The surface that this nanobody covers on its target, a bacterial four helix bundle protein, is formed by two helical stretches and a short piece of loop. It is rich in acidic side chains, with a few basic ones and a small nonpolar patch of proline and methionine.

The target sequence is: MMSHNFRKLHIWNDSLELVTDCYRMTESLPSDEKFGLVSQIRRAAVSVSSNIAEGANRSSDKDFVRFLYMSKGSISELITQMEITVRLGMIKANEIEPLNDMLDKLDKSIYKLIQKLKND

The starting nanobody is: EVQLVESGGGLVQAGGSLRLSCAASGFTVSINSMYWYRQAPGKEREWVAAIFIGGSTTYADSVKGRFTISRDNSKNTVYLQMNSLKPEDTAVYYCNVRLRRPGRPSESYWGQGTQVTVSS

A model of the two together, with the target as the first chain:
Amino acid sequence: MMSHNFRKLHIWNDSLELVTDCYRMTESLPSDEKFGLVSQIRRAAVSVSSNIAEGANRSSDKDFVRFLYMSKGSISELITQMEITVRLGMIKANEIEPLNDMLDKLDKSIYKLIQKLKND
Amino acid sequence: EVQLVESGGGLVQAGGSLRLSCAASGFTVSINSMYWYRQAPGKEREWVAAIFIGGSTTYADSVKGRFTISRDNSKNTVYLQMNSLKPEDTAVYYCNVRLRRPGRPSESYWGQGTQVTVSS
Repeated sequence: MMSHNFRKLHIWNDSLELVTDCYRMTESLPSDEKFGLVSQIRRAAVSVSSNIAEGANRSSDKDFVRFLYMSKGSISELITQMEITVRLGMIKANEIEPLNDMLDKLDKSIYKLIQKLKND
Repeated sequence: EVQLVESGGGLVQAGGSLRLSCAASGFTVSINSMYWYRQAPGKEREWVAAIFIGGSTTYADSVKGRFTISRDNSKNTVYLQMNSLKPEDTAVYYCNVRLRRPGRPSESYWGQGTQVTVSS
């Protein structure tokens, strides 16, 4: 089995919901951040989804795992950027918690898939 | 006019169940992420559950496995089914949405809340 149908992966579908929520959340940020945090957050969110899909189309599980680690890297980037928005007073801490839980849940799901692929 | 009206709170013994409702008007539930928060006396308001636009749900660790958020798009209503209630769940429960109105940044809207009291 050389590739996976990424459309059937729940992590890919969950990552698209993450992207949608990140876009909605960044609409709350100051207009001065259009080319700053808004751009950075949206890019990182899209990268989570894109890396899952690209990895799933690779010819080997080893390559798939490499791209899944890239997705995890983008999740860490998002977590950091969310903390920055809170510390700068742009978003309240309790308003970012649902998104942070979605990020944590997705990160754990990606890790489970990585472990499955390494054991096969 | 945006309104969120919570109902279904009350006094219940530990181990019991309650179902909270949040009737929304002035916006469409099915195209917005919807949230439940709670605030116990002397504590900060904390996030409880979210249902995202695509239907995915996520929960705070303290309620995972006991609470279920759902929605009925035909009634423009969000629900919180609370099972296995504990005294620690005693709080005012609030429904929340973040909306973008024309010409304004995104803003959070809150209902007036419904009291849940869990006796031991």

All structures and changes in binding described here are computational predictions, not observations. Residues are numbered sequentially along each chain, not by an antibody scheme. Each variant introduces swaps into the working design, the best nanobody so far, and is compared with it.

The first variant changes isoleucine 53 to glutamine in CDR2 and proline 105 to arginine in CDR3. Ile53 only grazes target Thr20 and Arg24, as Pro105 does target Glu27. The pair scores above the starting nanobody and becomes the working design. Gln53 remains peripheral, whereas Arg105 hydrogen-bonds to the backbone of target Ser28. That bond may help, although neither swap is tested alone.

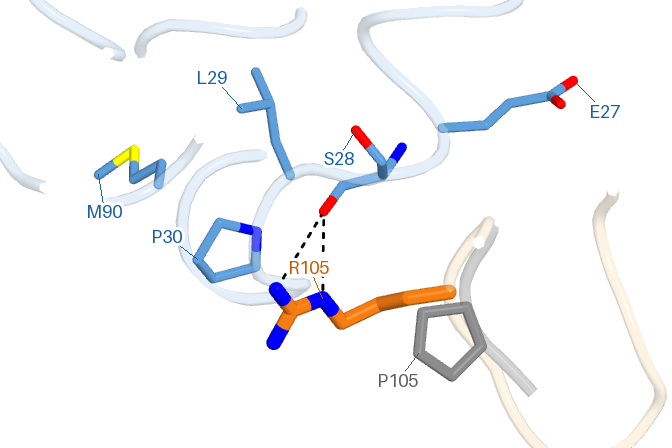
Proline 105 to arginine beside target Glu27, Ser28, Leu29 and Pro30, with the old side chain gray, the new one orange and target residues blue. Only one of the repeated predictions is pictured each time, with dashes for its possible hydrogen bonds; only those that persist from model to model count as bonds in the text.

Next comes serine 106 to glycine in CDR3, removing a side chain that rests against target Glu27 and hydrogen-bonds to it. This variant scores above the working design and is carried forward. The Gly106 backbone bonds to target Ser28 and the backbone of Glu27, suggesting that main-chain pairing suits this helix end.

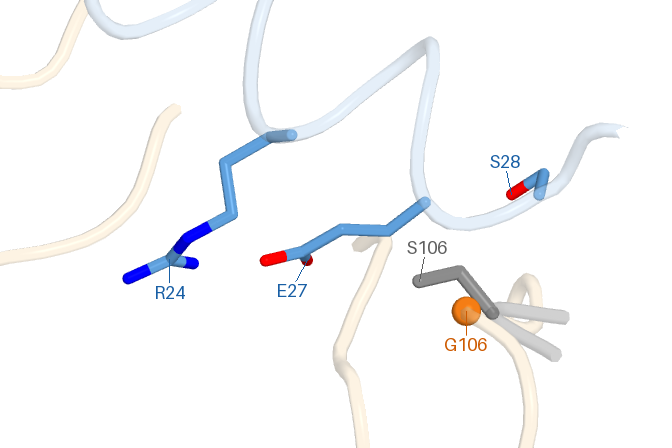
Serine 106 to glycine, with target Arg24, Glu27 and Ser28.

Tyrosine 35 to phenylalanine in CDR1 is then combined with the reversal of glycine 106 to serine. Tyr35 bonds to target Asp21 and lies against Pro98, while Gly106 makes the backbone bonds just described. The result scores below the working design. Phe35 and Ser106 still touch the target, but the hydrogen bonds at both positions disappear, and either loss could be responsible.

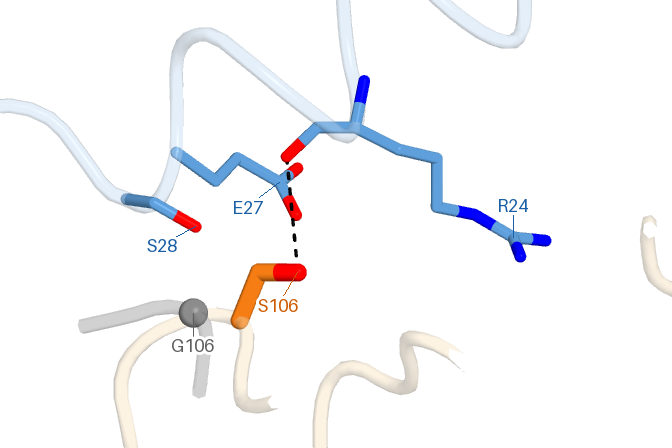
Glycine 106 to serine, with target Arg24, Glu27 and Ser28.

In CDR2, glycine 55 to glutamate and threonine 57 to glycine alter residues whose backbones bond to target Glu17 and Lys105, respectively. Together they score far below the working design. Both bonds are lost. Plausibly, the new carboxylate is repelled by target Glu17, or relocating a glycine reshapes the loop.

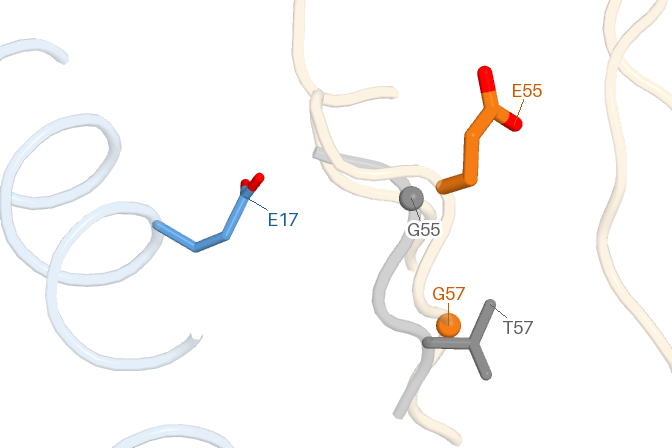
Threonine 57 to glycine and glycine 55 to glutamate, with target Glu17.

Another variant joins serine 33 to isoleucine in CDR1 with phenylalanine 52 to leucine in CDR2. Ser33 hydrogen-bonds to target Asp21, and Phe52 spans both helices, touching target Asp21, Pro98 and Met102. It scores far below the working design. The model cannot place this nanobody reliably, so no contacts are available to explain the drop.

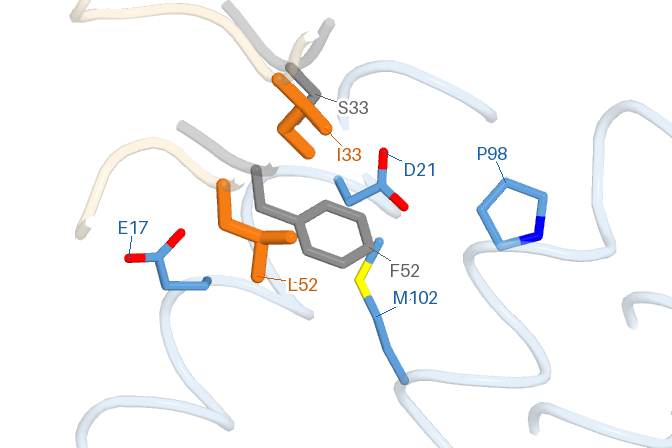
Phenylalanine 52 to leucine and serine 33 to isoleucine, with target Glu17, Asp21, Pro98 and Met102.

Phenylalanine 52 to serine removes the same bridging ring with no accompanying swap. This scores below the working design. Ser52 touches target Glu17 and bonds to Asp21 but reaches neither Pro98 nor Met102, and binder Gly55 loses its bond to Glu17. A new polar contact apparently cannot replace the ring's nonpolar coverage.

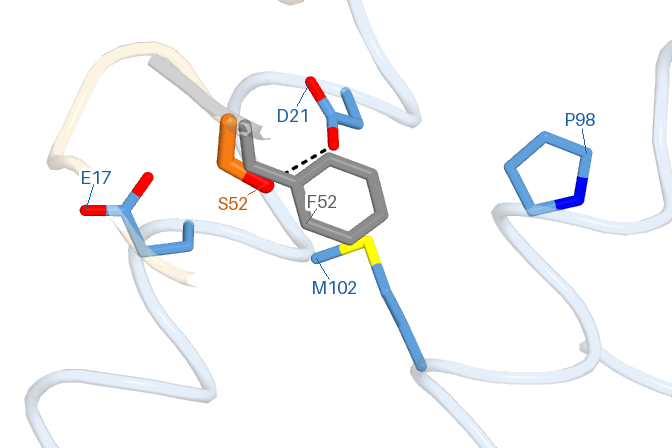
Phenylalanine 52 to serine, with target Glu17, Asp21, Pro98 and Met102.

Phenylalanine 52 to tyrosine adds a hydroxyl to that ring, while tyrosine 59 to threonine shortens a CDR2 residue that brushes target Asp101. The combination scores far below the working design. The nanobody shifts, bringing Tyr52 against target Asn13 and breaking bonds to target Asp101 and Lys105, and Thr59 has no stable partner. The hydroxyl may fit the original site poorly, but either swap could cause the movement.

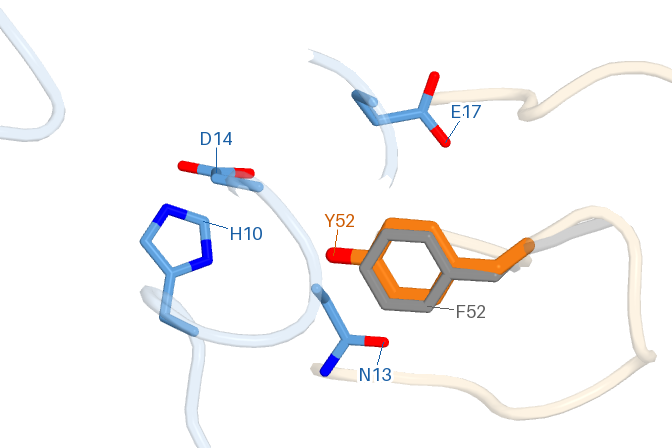
Phenylalanine 52 to tyrosine, with the old binder laid onto the new pose near target His10, Asn13, Asp14 and Glu17.

Glutamine 53 to arginine and, in CDR3, glutamate 107 to aspartate change two marginal contacts, the former with target Glu17 and Thr20, the latter with Ser28. The variant scores far below the working design. Asp107 makes no lasting contact, yet Arg53 settles against target Thr20 and binder Arg100 gains a salt bridge to target Glu27. The contacts do not account for this outcome.

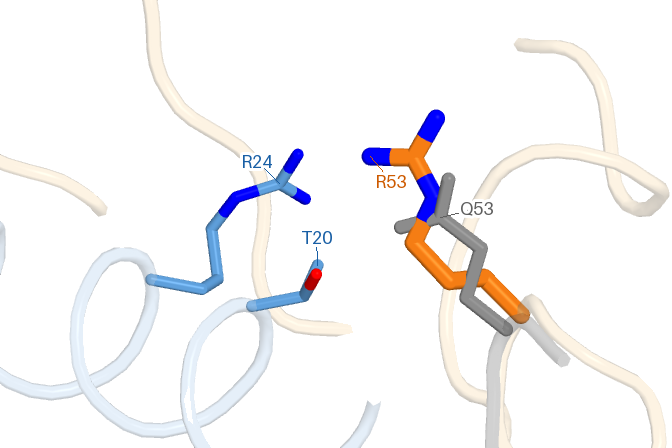
Glutamine 53 to arginine, with target Thr20 and Arg24.

Asparagine 32 to methionine replaces a CDR1 hydrogen-bond partner of target Arg24, and phenylalanine 52 to aspartate replaces the ring over target Asp21, Pro98 and Met102. This pair scores far below the working design. No dependable binding arrangement emerges. A carboxylate beside target Asp21 would probably be repelled, though its effect cannot be separated from the methionine's.

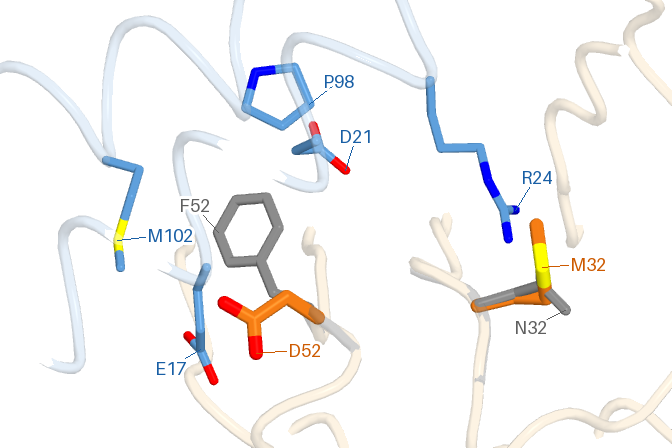
Phenylalanine 52 to aspartate and asparagine 32 to methionine, laid onto the earlier pose near target Glu17, Asp21, Arg24, Pro98 and Met102.

Threonine 58 to valine in CDR2 accompanies arginine 100 to phenylalanine in CDR3. Thr58 touches target Pro98 and bonds to Asp101, while Arg100 lies against target Glu27. These swaps score far below the working design. Val58 extends its packing to target Met102, and Phe100 to Arg24, but the Asp101 bond vanishes, as do both backbone bonds from binder Gly106. Extra nonpolar contact seems a poor exchange for these polar ones.

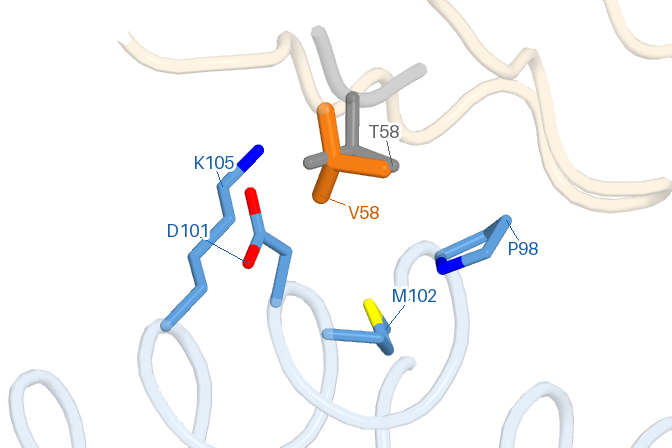
Threonine 58 to valine, with target Pro98, Asp101, Met102 and Lys105.

Arginine 100 to lysine and glycine 106 to arginine both alter neighbours of target Glu27, with Gly106 also bonding to Ser28. Scoring above the working design, the pair is adopted. Lys100 still touches Glu27. Arg106 keeps the backbone bonds, forms a salt bridge with Glu27 and bonds to the backbone of target Arg24, packing along the helix end. These gains appear to outweigh the nearby positive charge of Arg24 and several losses, including the salt bridge from binder Arg98 to target Glu95.

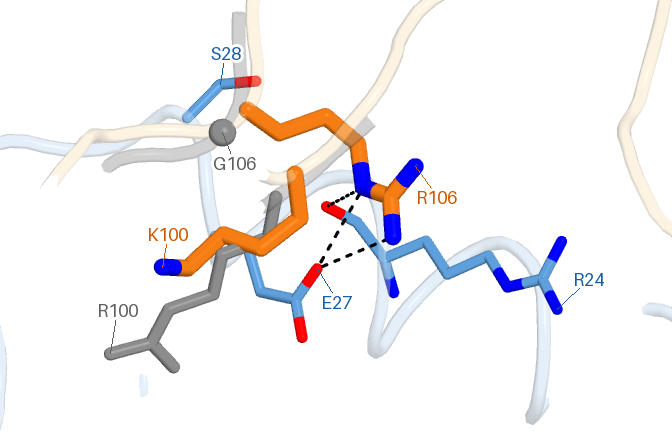
Glycine 106 to arginine and arginine 100 to lysine, with target Arg24, Glu27 and Ser28.

Back in CDR2, glutamine 53 to serine and serine 56 to asparagine affect packing against target Thr20 and hydrogen bonds to Glu17, respectively. The variant scores about level with the working design and is not retained. Ser53 makes only glancing contact, while Asn56 bonds to target Asp14 and Glu17 and touches Met102. Gain and loss may cancel.

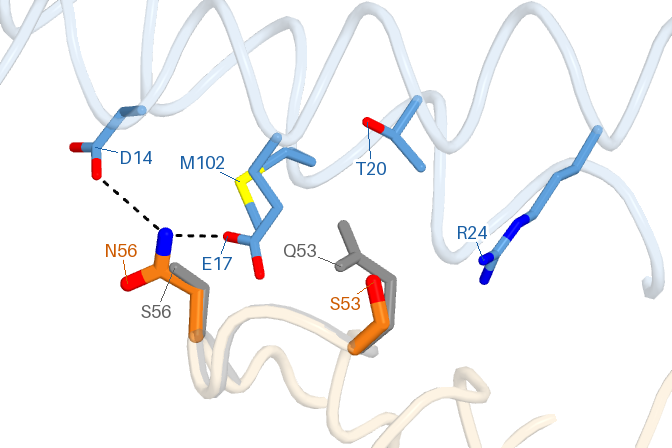
Serine 56 to asparagine and glutamine 53 to serine, with target Asp14, Glu17, Thr20, Arg24 and Met102.

Glycine 54 to leucine is paired with threonine 58 to isoleucine in the same loop. The Gly54 backbone bonds to target Glu17, and Thr58 now rests against target Asp101 and Lys105. The result scores far below the working design. Neither new residue holds a contact, and binder Thr57 loses its bond to Lys105, suggesting that the added bulk unseats CDR2.

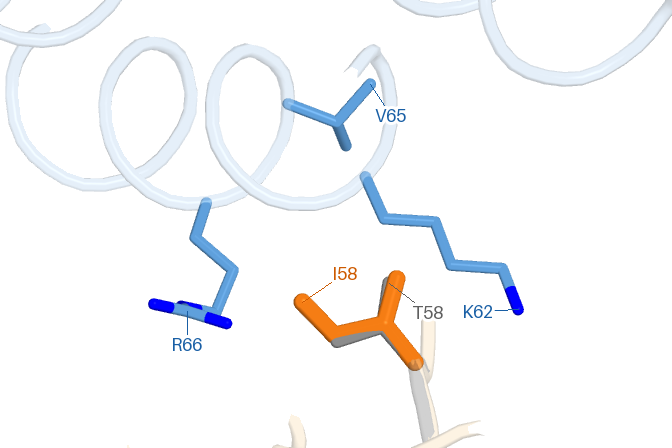
Threonine 58 to isoleucine, with the old binder laid onto the new pose near target Lys62, Val65 and Arg66.

Arginine 106 to glutamine makes neutral the side chain lying along target Arg24, Glu27 and Ser28. On its own, it scores below the working design. Gln106 still hydrogen-bonds to all three but cannot form the salt bridge, and binder Arg105 loses packing against target Ser28 and Leu29. The charge pairing with Glu27 therefore probably matters.

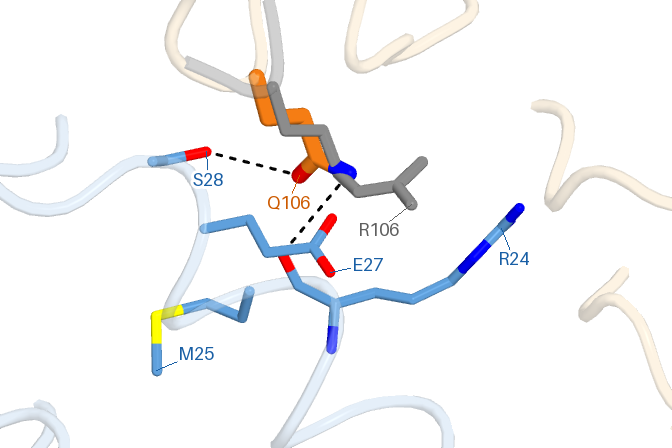
Arginine 106 to glutamine, with target Arg24, Met25, Glu27 and Ser28.

Serine 33 to histidine and glycine 55 to asparagine enlarge residues bonded to target Asp21 and Glu17, respectively. This combination scores below the working design. His33 preserves its bond and reaches target Arg24, but Asn55 loses the backbone bond and binder Phe52 no longer packs against Glu17. A poorer fit around that glutamate is a possible cause.

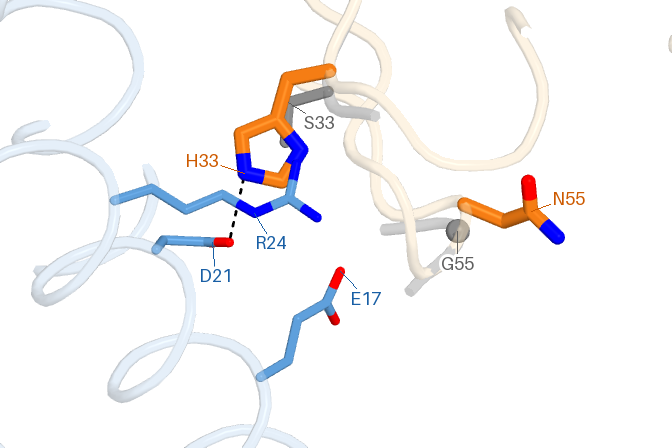
Serine 33 to histidine and glycine 55 to asparagine, with target Glu17, Asp21 and Arg24.

In CDR3, arginine 98 to lysine comes with lysine 100 to asparagine. Arg98 lies against target Glu95 and bonds to its backbone, while Lys100 touches target Glu27. The two swaps score far below the working design. Lys98 keeps only the packing, Asn100 bonds to Glu27, and binder Ile31 loses its backbone bond to target Arg24. The lost bonds and reduced positive charge may both contribute.

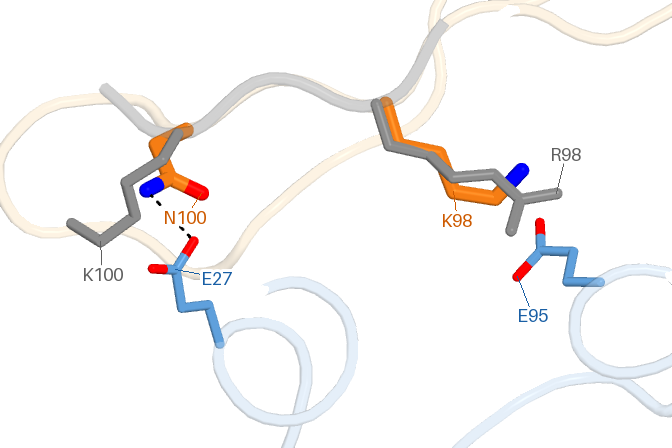
Arginine 98 to lysine and lysine 100 to asparagine, with target Glu27 and Glu95.

The best design overall scores far above the start and has a confidently predicted interface. Its net swaps are isoleucine 53 to glutamine, arginine 100 to lysine, proline 105 to arginine and serine 106 to arginine.

Its sequence is: EVQLVESGGGLVQAGGSLRLSCAASGFTVSINSMYWYRQAPGKEREWVAAIFQGGSTTYADSVKGRFTISRDNSKNTVYLQMNSLKPEDTAVYYCNVRLKRPGRRRESYWGQGTQVTVSS

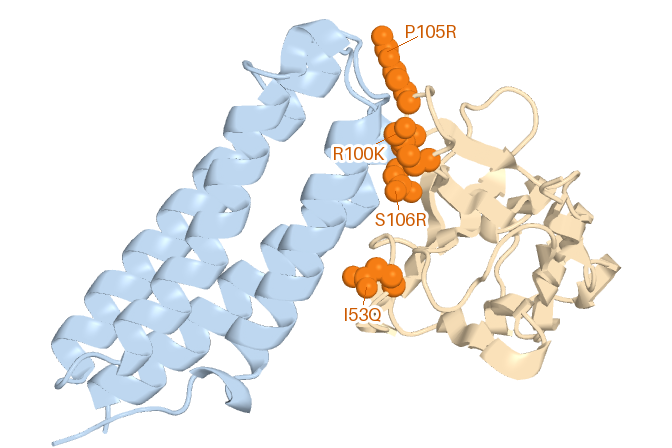
The whole final complex, with the target pale blue, the binder pale orange and side chains that differ from the start as orange spheres.

Against this target, the predictions favor a basic CDR3. The clearest case is Arg106, which engages target Glu27 through both charge and backbone, accompanied by binder Arg98, Lys100 and Arg105. They also favor phenylalanine at binder position 52 to bridge the helices, glycines at 54 and 55 beside target Glu17, and hydroxyl-bearing residues at 33, 35, 57 and 58, although all but the phenylalanine rest on paired swaps. Positions 53 and 56 appear to tolerate other neutral polar side chains. Framework Tyr37, Arg45, Trp47 and Lys64, never varied, cover the target helix from Asn94 to Asp101. Designs predicted to bind best avoid replacing Phe52, adding bulk or negative charge at the CDR2 glycines, and trading polar contacts for hydrophobic ones.